The binder covered a surface near the N-terminus of Iap-2, from Alphabaculovirus, where short helices and loops presented aromatic and aliphatic side chains among polar and charged ones. Every structure and outcome described here was computed, not measured.

Target sequence: MDCVIKADLAPPYHFLDNRLITFYHVNLSRDLCQKLAKAGIYYNVKTSTYCCNFCTFTMLKVDMRSIRSHSFSLCPRSLHLLRQSEYLRRDSFRQYKKAKSYFKNSLDLLAQNGFYYYGVKTEVRCAYCLLVIVKFNFNDNLADIHRINSIDCIFVNDHDQSIPSAPTLIDIDKSNYSEEDGNDRNDLVVTNKNNTNEDDSLCKICFDQSRQVCFMPCRHVMTCKICAARCKRCCLCRAKIVERFEVYLQ

Starting 64-residue minibinder: MREVINEKGEVYLEPDSPSMVAFVLYLVAGLDLEKFKKLSKEEQEKIIEEYREERRKKEGFIKR

Predicted starting complex, target first:
């Protein structure tokens, strides 16, 4: 037994499956269990509370307002999901009646540029750079506002010129925008068990970095974190990418 | 629940009772819990062993 003990590793609740099993102790619907676990939430039997593994969020009983507040908070898990999903950012404007009305002509543009609503007046926040626009007017030039105030933001710099993706993927052309940012130590960020395997482990787009990202729902692992950020569809099967998780190849 | 370690040293939680295994299968595969309860103990044990074997293959758990 050369591999001795890893009992002092990080808590296991960074894995989705480990969060799911904790709901055995409570009477929740299947869909709610899946929603809570995806959001980073598990049931802590010792304290009889629902907890997030990635922040200090807790609730005693399932409360949909609390879940909404957490989903659009600064929780690293919540931000990770918001970075990955234009749909979730667009949905944030629909979760509040006042926001739905106020932003009805601009929510698509805001979500496409990384912004989401989080329940405060007319404020919108970028899921990556955290820039807050206090009052966005429909005629404002969002790209200029974002660039001037956050020149290094992925949503400002997500042009296909930074990574040569065109020569390797015929089916990928102008739709390579991605909301990703998997470098925040969220789900599955830690550690490396890749050994020196080249062709099986290299990103199919850049051939420079290892494969680090699992596309959901198709579950294909084809790209590094940088190239995954530019994909809207899986480069292998063309399925629409809903989520991206950093992974280790076995 | 008990901790298991895969070949890469990652810690996973494994169900340690038939009720927990059934619950996990309900969550991930839609297992009908009422039908499961009506099965004989031998039939239940077969389902549990199939689950554990598939999980060992998928995750590479270290055998104890």
């Amino acid at each position: 037994m050369d591999c001795v003990i890893k009992a002092d590793l990080a808590p296991p609740y960074h894995f989705l499956d480990n969060r799911l099993i904790t709901f055995y102790h409570v009477n929740l619907s299947r869909d709610l269990c899946q929603k809570l676990a995806k959001a980073g939430i598990y049931y802590n039997v010792k304290t009889s509370t629902y907890c997030c593994n990635f922040c200090t969020f807790t609730m005693l009983k399932v409360d949909m307002r609390s879940i909404r507040s957490h989903s659009f908070s600064l929780c690293p898990r919540s931000l990770h999901l918001l970075r990955q999903s234009e749909y979730l950012r667009r949905d944030s404007f629909r979760q509040y009646k006042k926001a739905k009305s106020y932003f009805k002509n601009s929510l698509d543009l805001l979500a496409q540029n990384g912004f989401y609503y989080y329940g405060v007046k007319t404020e919108v926040r970028c899921a990556y750079c955290l820039l807050v626009i206090v009052k966005f007017n429909f005629n404002d030039n969002l790209a200029d506002i974002h660039r001037i105030n956050s020149i290094d933001c992925i949503f400002v710099n997500d042009h296909d010129q930074s990574i040569p993706s065109a020569p390797t993927l015929i089916d990928i052309d102008k739709s390579n925008y991605s909301e990703e940012d998997g470098n925040d130590r969220n789900d599955l960020v830690v550690t490396n068990k890749n050994n020196t395997n080249e062709d099986d482990s290299l990103c199919k787009i850049c051939f420079d970095q290892s494969r680090q990202v699992c596309f959901m729902p198709c579950r294909h692992v084809m790209t590094c974190k940088i190239c995954a950020a530019r994909c809207k569809r899986c480069c292998l099967c063309r399925a629409k990418i809903v989520e991206r998780f950093e992974v280790y190849l076995q | 629940m008990r901790e298991v370690i895969n070949e890469k040293g990652e810690v996973y939680l494994e169900p340690d009772s038939p009720s927990m295994v059934a619950f996990v299968l309900y969550l991930v595969a839609g297992l009908d819990l009422e039908k499961f309860k009506k099965l004989s103990k031998e039939e239940q044990e077969k389902i549990i062993e199939e689950y554990r074997e598939e999980r060992r293959k998928k995750e590479g758990f270290i055998k104890r």

The binder's second strand lay along target Pro12, Tyr13, Phe15 and Asn18, while its first helix covered target Leu20, Ile21, Phe23, Tyr24, Arg30 and Cys33. Each candidate was made from, and compared with, the best design so far, called the parent. All substitutions were in the binder.

Candidate 1, Phe23 to Tyr, brought no predicted change. The helix residue still packed against target Phe23 and Tyr24, and its new hydroxyl hydrogen-bonded to the backbone of target Phe23. The pose shifted and binder Ser19 left target Tyr24, perhaps offsetting that bond.

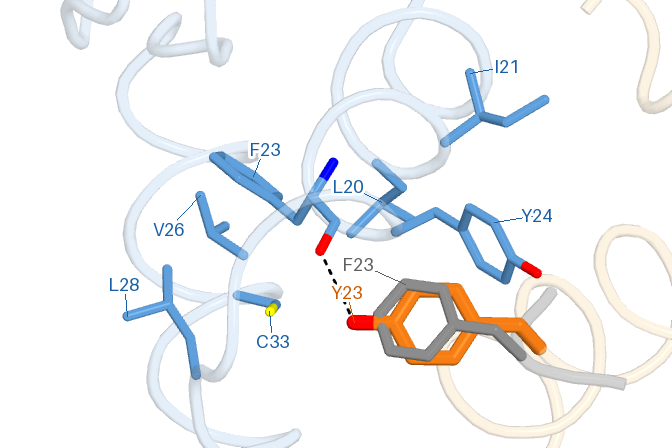
Phe23 to Tyr near target Phe23 and Tyr24, with the old side chain gray, the new one orange and target residues blue. Each close-up shows one of several predicted models, with close polar atoms joined by dashes; only those that persist from model to model count as bonds in the text.

Candidate 2, Lys8 to Val, was predicted to be neutral. Neither side chain at this loop position made a lasting contact with the target.

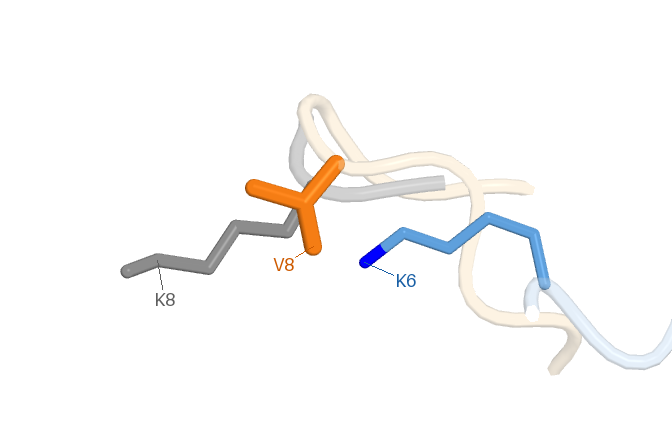
Lys8 to Val, with target Lys6.

Candidate 3 combined Val11 to Ile with Tyr12 to Trp, gave a predicted gain and became the parent. On the second strand, the longer Ile11 kept target Pro12, reached Leu9 and formed a backbone hydrogen bond with Asn18. Trp12 lay against target Phe15, as tyrosine had. A closer-fitting strand was a plausible cause, but neither substitution could be credited separately.

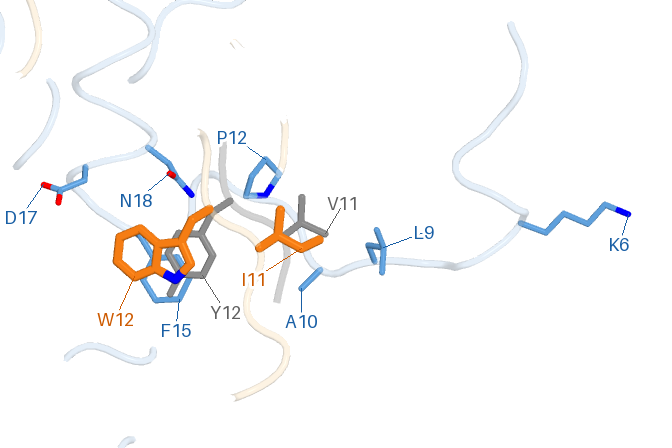
Val11 to Ile and Tyr12 to Trp, with target Leu9, Pro12, Phe15 and Asn18.

In candidate 4, Pro15 to Ala produced neither a predicted gain nor a loss. The loop proline had rested on target Ile21, which alanine only grazed, suggesting that this contact mattered little.

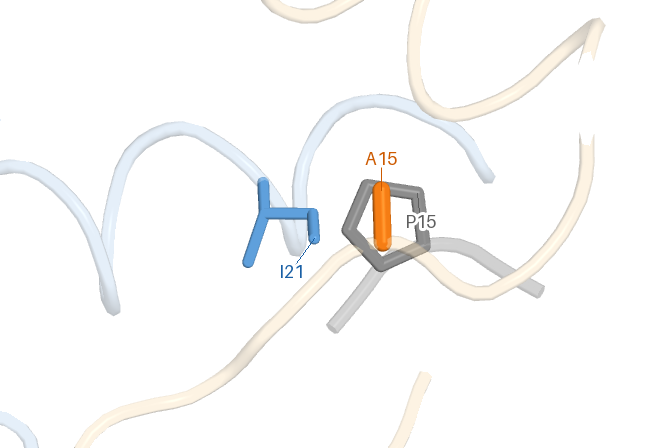
Pro15 to Ala beside target Ile21.

Candidate 5, Ser19 to Pro, left the prediction level with the parent. Proline, often tolerated early in a helix, packed on target Tyr24 where serine had hardly reached it. The binder also moved, and its Met1 lost contact with target Thr22.

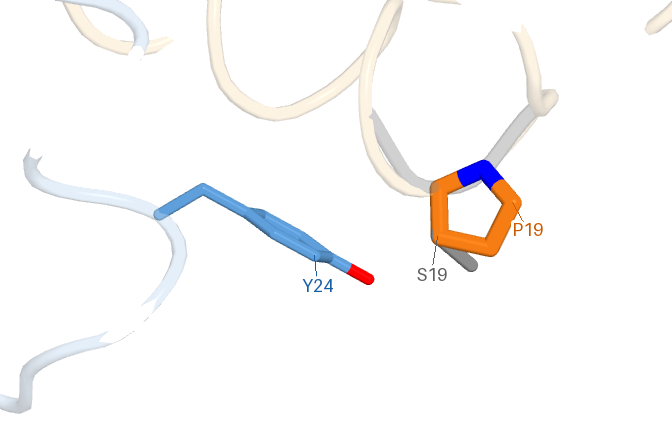
Ser19 to Pro beside target Tyr24.

With Phe23 to Leu, candidate 6 suffered a large predicted loss. No reliable binding arrangement emerged. The parent's ring had packed against target Phe23 and Tyr24, and a smaller, branched side chain probably could not replace its broad, flat face.

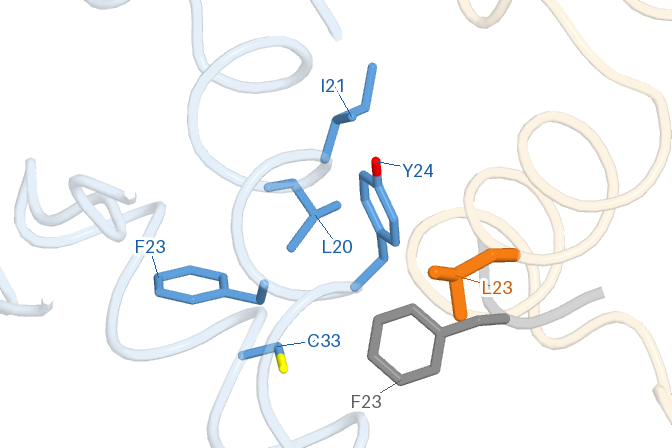
Phe23 to Leu, with target Leu20, Ile21, Phe23 and Tyr24.

Candidate 7, Ser17 to Arg, made no appreciable predicted difference. Both loop residues merely brushed target Tyr24, so the added charge found no partner. Binder Met1 and Met20 slipped off target Thr22 and Ile21, respectively, without evident cost.

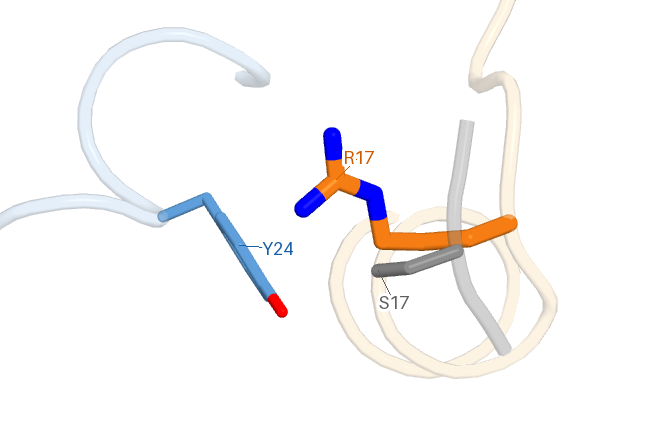
Ser17 to Arg near target Tyr24.

Candidate 8 paired Glu10 to Val with Val24 to Met, and the predicted result was a tie. Val10, on the strand, kept the contact with target Phe15. In the helix, Met24 reached beyond target Ile21 to Asp17 and Leu20, while binder Met20 left Ile21. The wider contact brought no net benefit in this pairing, and the parent was retained.

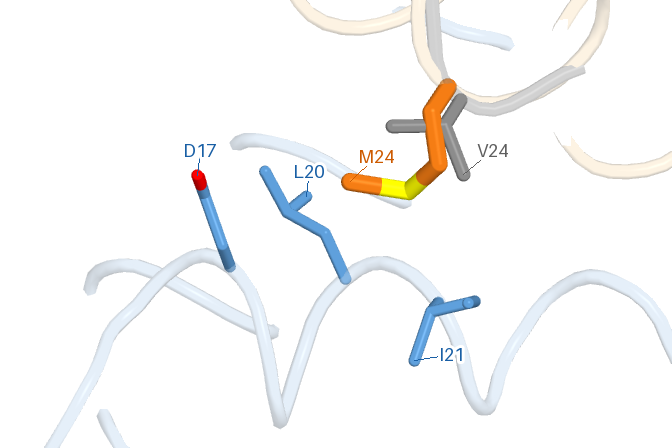
Val24 to Met, with target Asp17, Leu20 and Ile21.

Gly30 to Tyr gave candidate 9 a large predicted loss. The glycine, in the loop after the first helix, had only skirted target Arg30, and with tyrosine the binder could not be placed with confidence. The loop may have needed glycine's backbone freedom or lacked room for a ring.

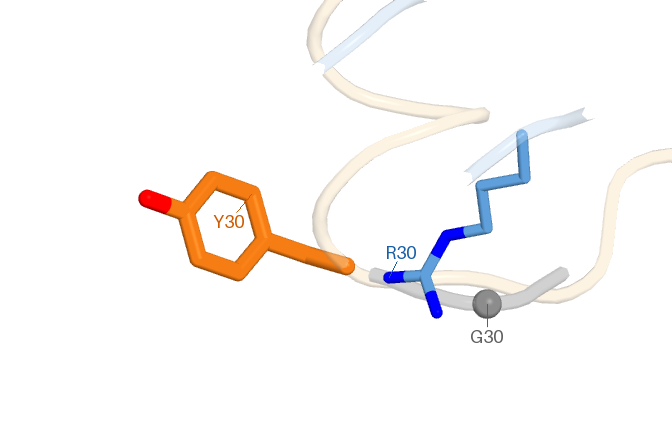
Gly30 to Tyr, overlaid on the parent's pose near target Arg30.

Candidate 10, Leu27 to Ala with Ala29 to Pro, showed a predicted loss. Its pose was uncertain. Leu27 had packed against target Leu20, Arg30 and Cys33, with backbone hydrogen bonds to Arg30 and Gln34, whereas Ala29 had scarcely met Arg30. Either the reduced nonpolar bulk or a proline disturbing the end of the helix could have been responsible.

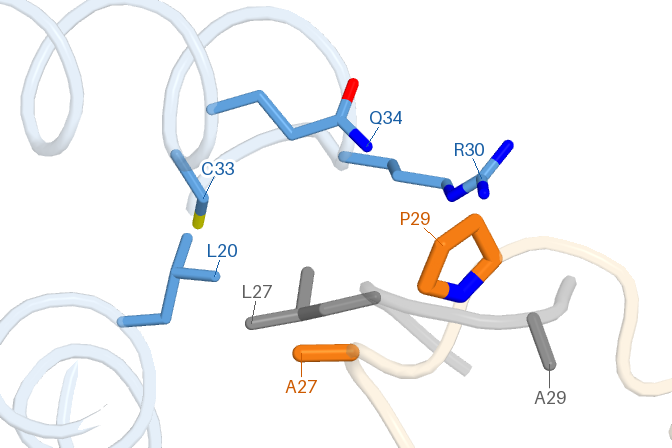
Leu27 to Ala and Ala29 to Pro, overlaid on the parent's pose with target Leu20, Arg30, Cys33 and Gln34.

Candidate 11 carried Val24 to Met alone and produced a large predicted gain, making it the new parent. Valine had reached only target Ile21, while the long, flexible methionine also covered Leu20 and Asp17, probably filling this largely nonpolar patch better. As the pose adjusted, binder Leu13 picked up target Pro11, and binder Met1 and Met20 gave up Thr22 and Ile21. The comparison implied that Val10 had cancelled this benefit in candidate 8, although its contacts did not show why.

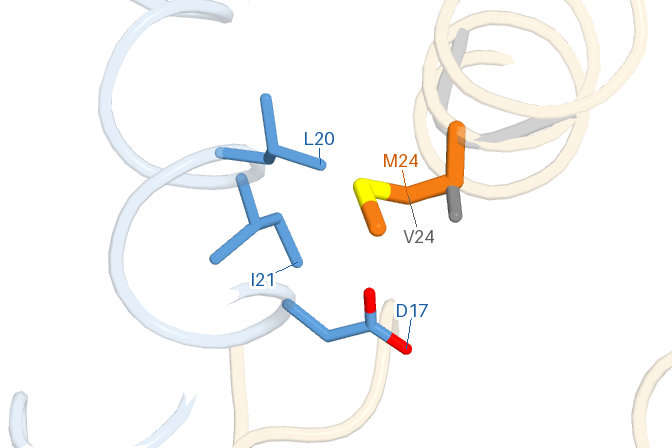
Val24 to Met against target Asp17, Leu20 and Ile21.

For candidate 12, Leu27 to Val, the prediction was essentially unchanged. Valine stopped packing on target Arg30 but kept Leu20, Cys33 and the backbone hydrogen bonds. Binder Tyr26 and Val28 added hydrogen bonds to target Arg30, and binder Phe23 reached Ile21, possibly compensating for the shorter side chain.

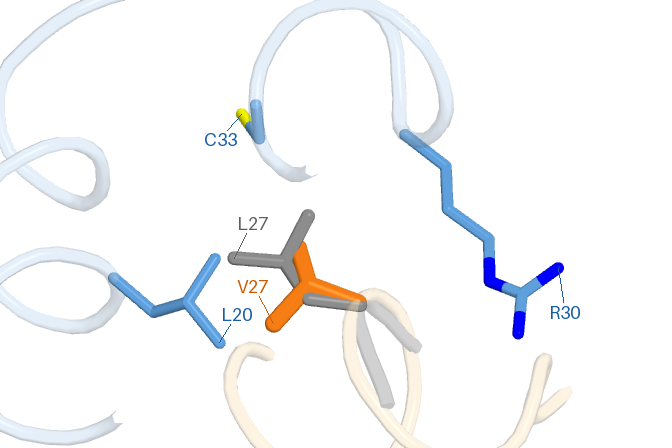
Leu27 to Val, with target Leu20, Arg30 and Cys33.

A predicted loss followed Leu13 to Lys in candidate 13. Lysine preserved the strand's contacts with target Tyr13 and Asn18, including the backbone hydrogen bond, but lost Pro11 and Ile21. A charged side chain was apparently a poor match for those nonpolar neighbours.

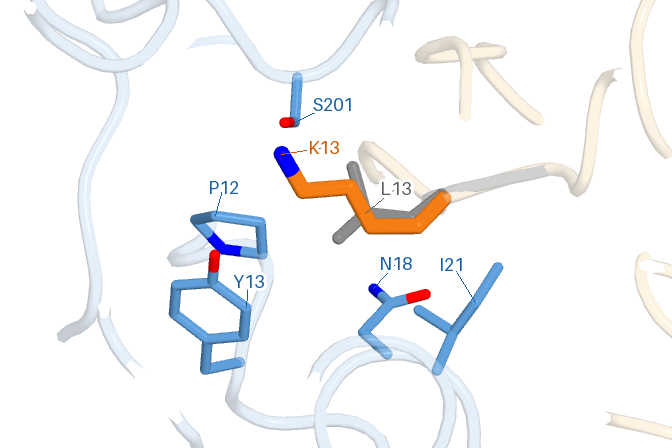
Leu13 to Lys, with target Pro12, Tyr13, Asn18 and Ile21.

Candidate 14, Arg55 to Ile, came out as a predicted loss. Arginine, on the third helix, had been in marginal contact with target Asp17, while isoleucine had no stable partner, and binder Leu13 drew away from target Pro11. Removing a positive charge near the aspartate may have cost more than the light contact suggested.

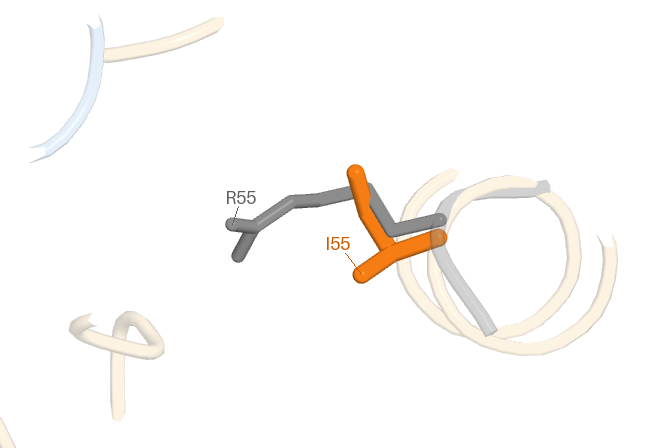
Arg55 to Ile, with no target residue close enough to be drawn.

Candidate 15 joined Glu10 to Ala with Met24 to Glu and incurred a large predicted loss. No dependable pose was found. Glutamate at position 24 would have put a negative charge against target Leu20 and Ile21 and beside the acidic Asp17. That was a likely cause, but Ala10 also removed most of a side chain that had lain on target Phe15.

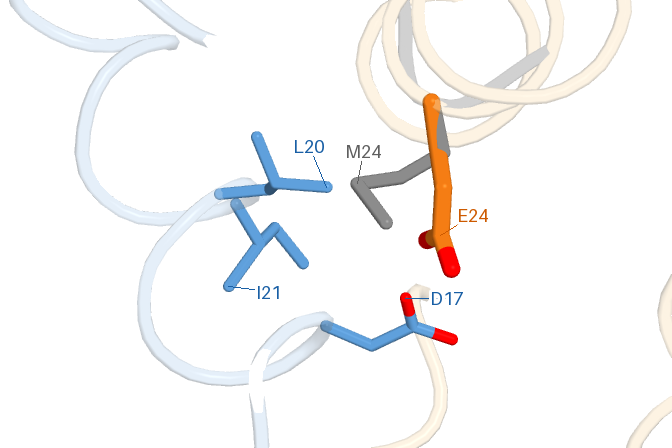
Met24 to Glu, overlaid on the parent's pose with target Asp17, Leu20 and Ile21.

In candidate 16, Phe23 to Met with Ala29 to Asp led to a large predicted loss. Methionine held target Tyr24 but not target Phe23, and binder Leu27 came off target Leu20. Asp29 stayed at the fringe of target Arg30 without forming a salt bridge. The result agreed with a need for a ring at position 23, though the aspartate may have contributed.

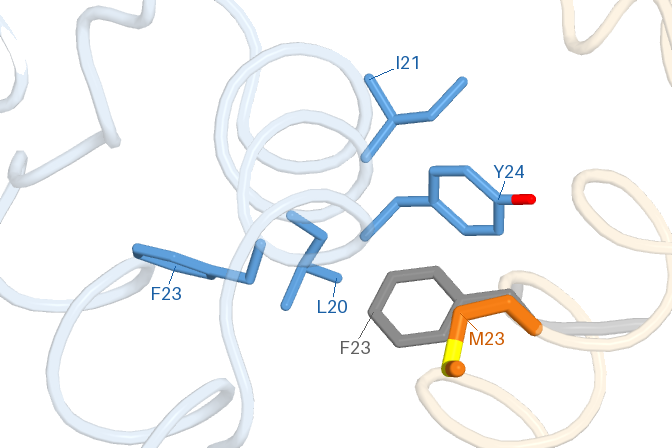
Phe23 to Met, with target Leu20, Ile21, Phe23 and Tyr24.

Candidate 17, Trp12 to Arg, returned a predicted gain and replaced the parent. Arginine packed on target Phe15 as tryptophan had, and elsewhere binder Tyr26 gained a hydrogen bond to the backbone of target Arg30. Arginine's flat, charged tip can sit well on an aromatic ring, but the contacts did not settle why it was preferred.

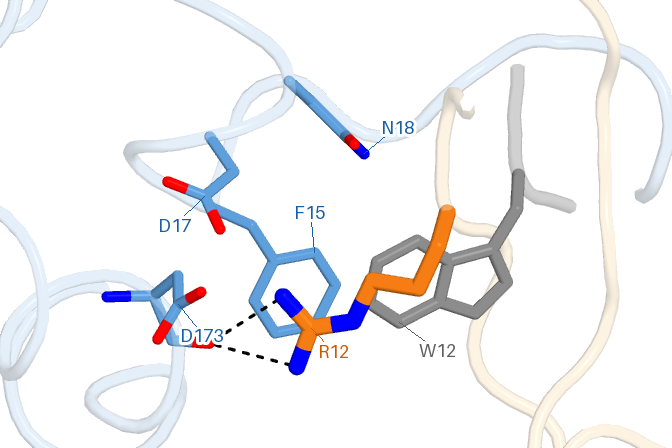
Trp12 to Arg, with target Phe15, Asp17, Asn18 and Asp173.

Candidate 18, Glu10 to Tyr with Gly30 to Gln, resulted in a large predicted loss. The binder had no well-defined placement. In the parent, Glu10 had lain on target Phe15 and Gly30 at the edge of target Arg30. Earlier candidates had cast doubt on replacing either, so the blame could not be divided.

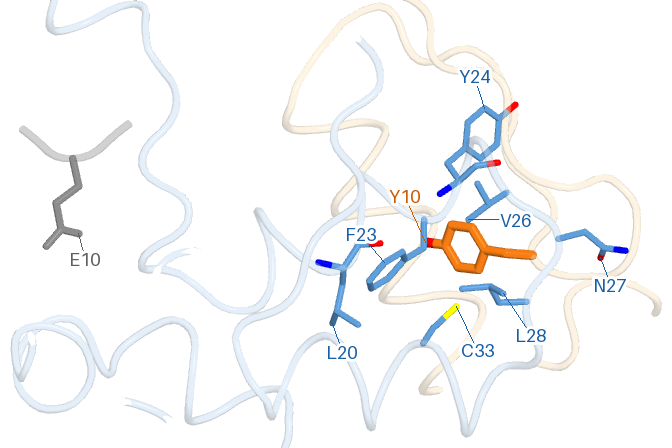
Glu10 to Tyr, overlaid on the parent's pose, with target Leu20, Phe23 and Tyr24.

The best design was candidate 17, which carried Ile11, Arg12 and Met24 and showed a large predicted gain over the start. In its confidently modelled interface, binder Arg55 formed a salt bridge with target Asp17.

Final sequence: MREVINEKGEIRLEPDSPSMVAFMLYLVAGLDLEKFKKLSKEEQEKIIEEYREERRKKEGFIKR

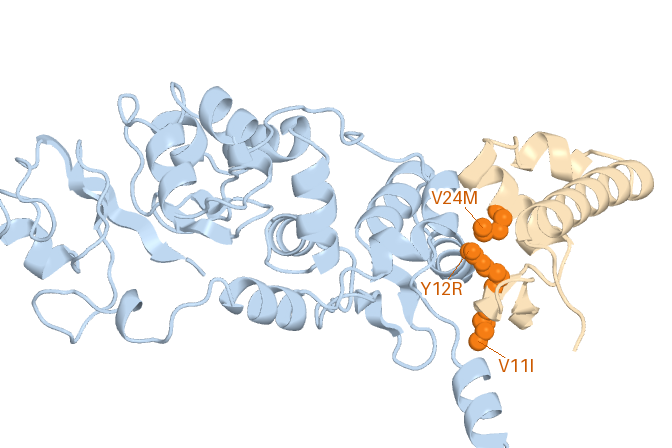
The final complex, with the target pale blue, the binder pale orange and side chains that differ from the start as orange spheres.

Overall, the predictions favored a nonpolar helix face on this target. That meant an aromatic ring, Phe or Tyr, at binder position 23 against target Phe23 and Tyr24, a long methionine at 24 over target Leu20 and Ile21, and Leu or Val at 27 against target Leu20 and Cys33, with backbone hydrogen bonds to Arg30 and Gln34. On the strand, they favored Arg12 on target Phe15 and a nonpolar Leu13 between target Tyr13 and Ile21, with the backbones of Ile11 and Leu13 bonded to target Asn18. They also supported keeping Arg55 near target Asp17.

The predictions argued against removing the ring at 23, charging position 13 or putting a bulky residue in place of Gly30. From paired substitutions, and so less firmly, they also discouraged an acid at 24, replacing Glu10, and combining Ala27 with Pro29.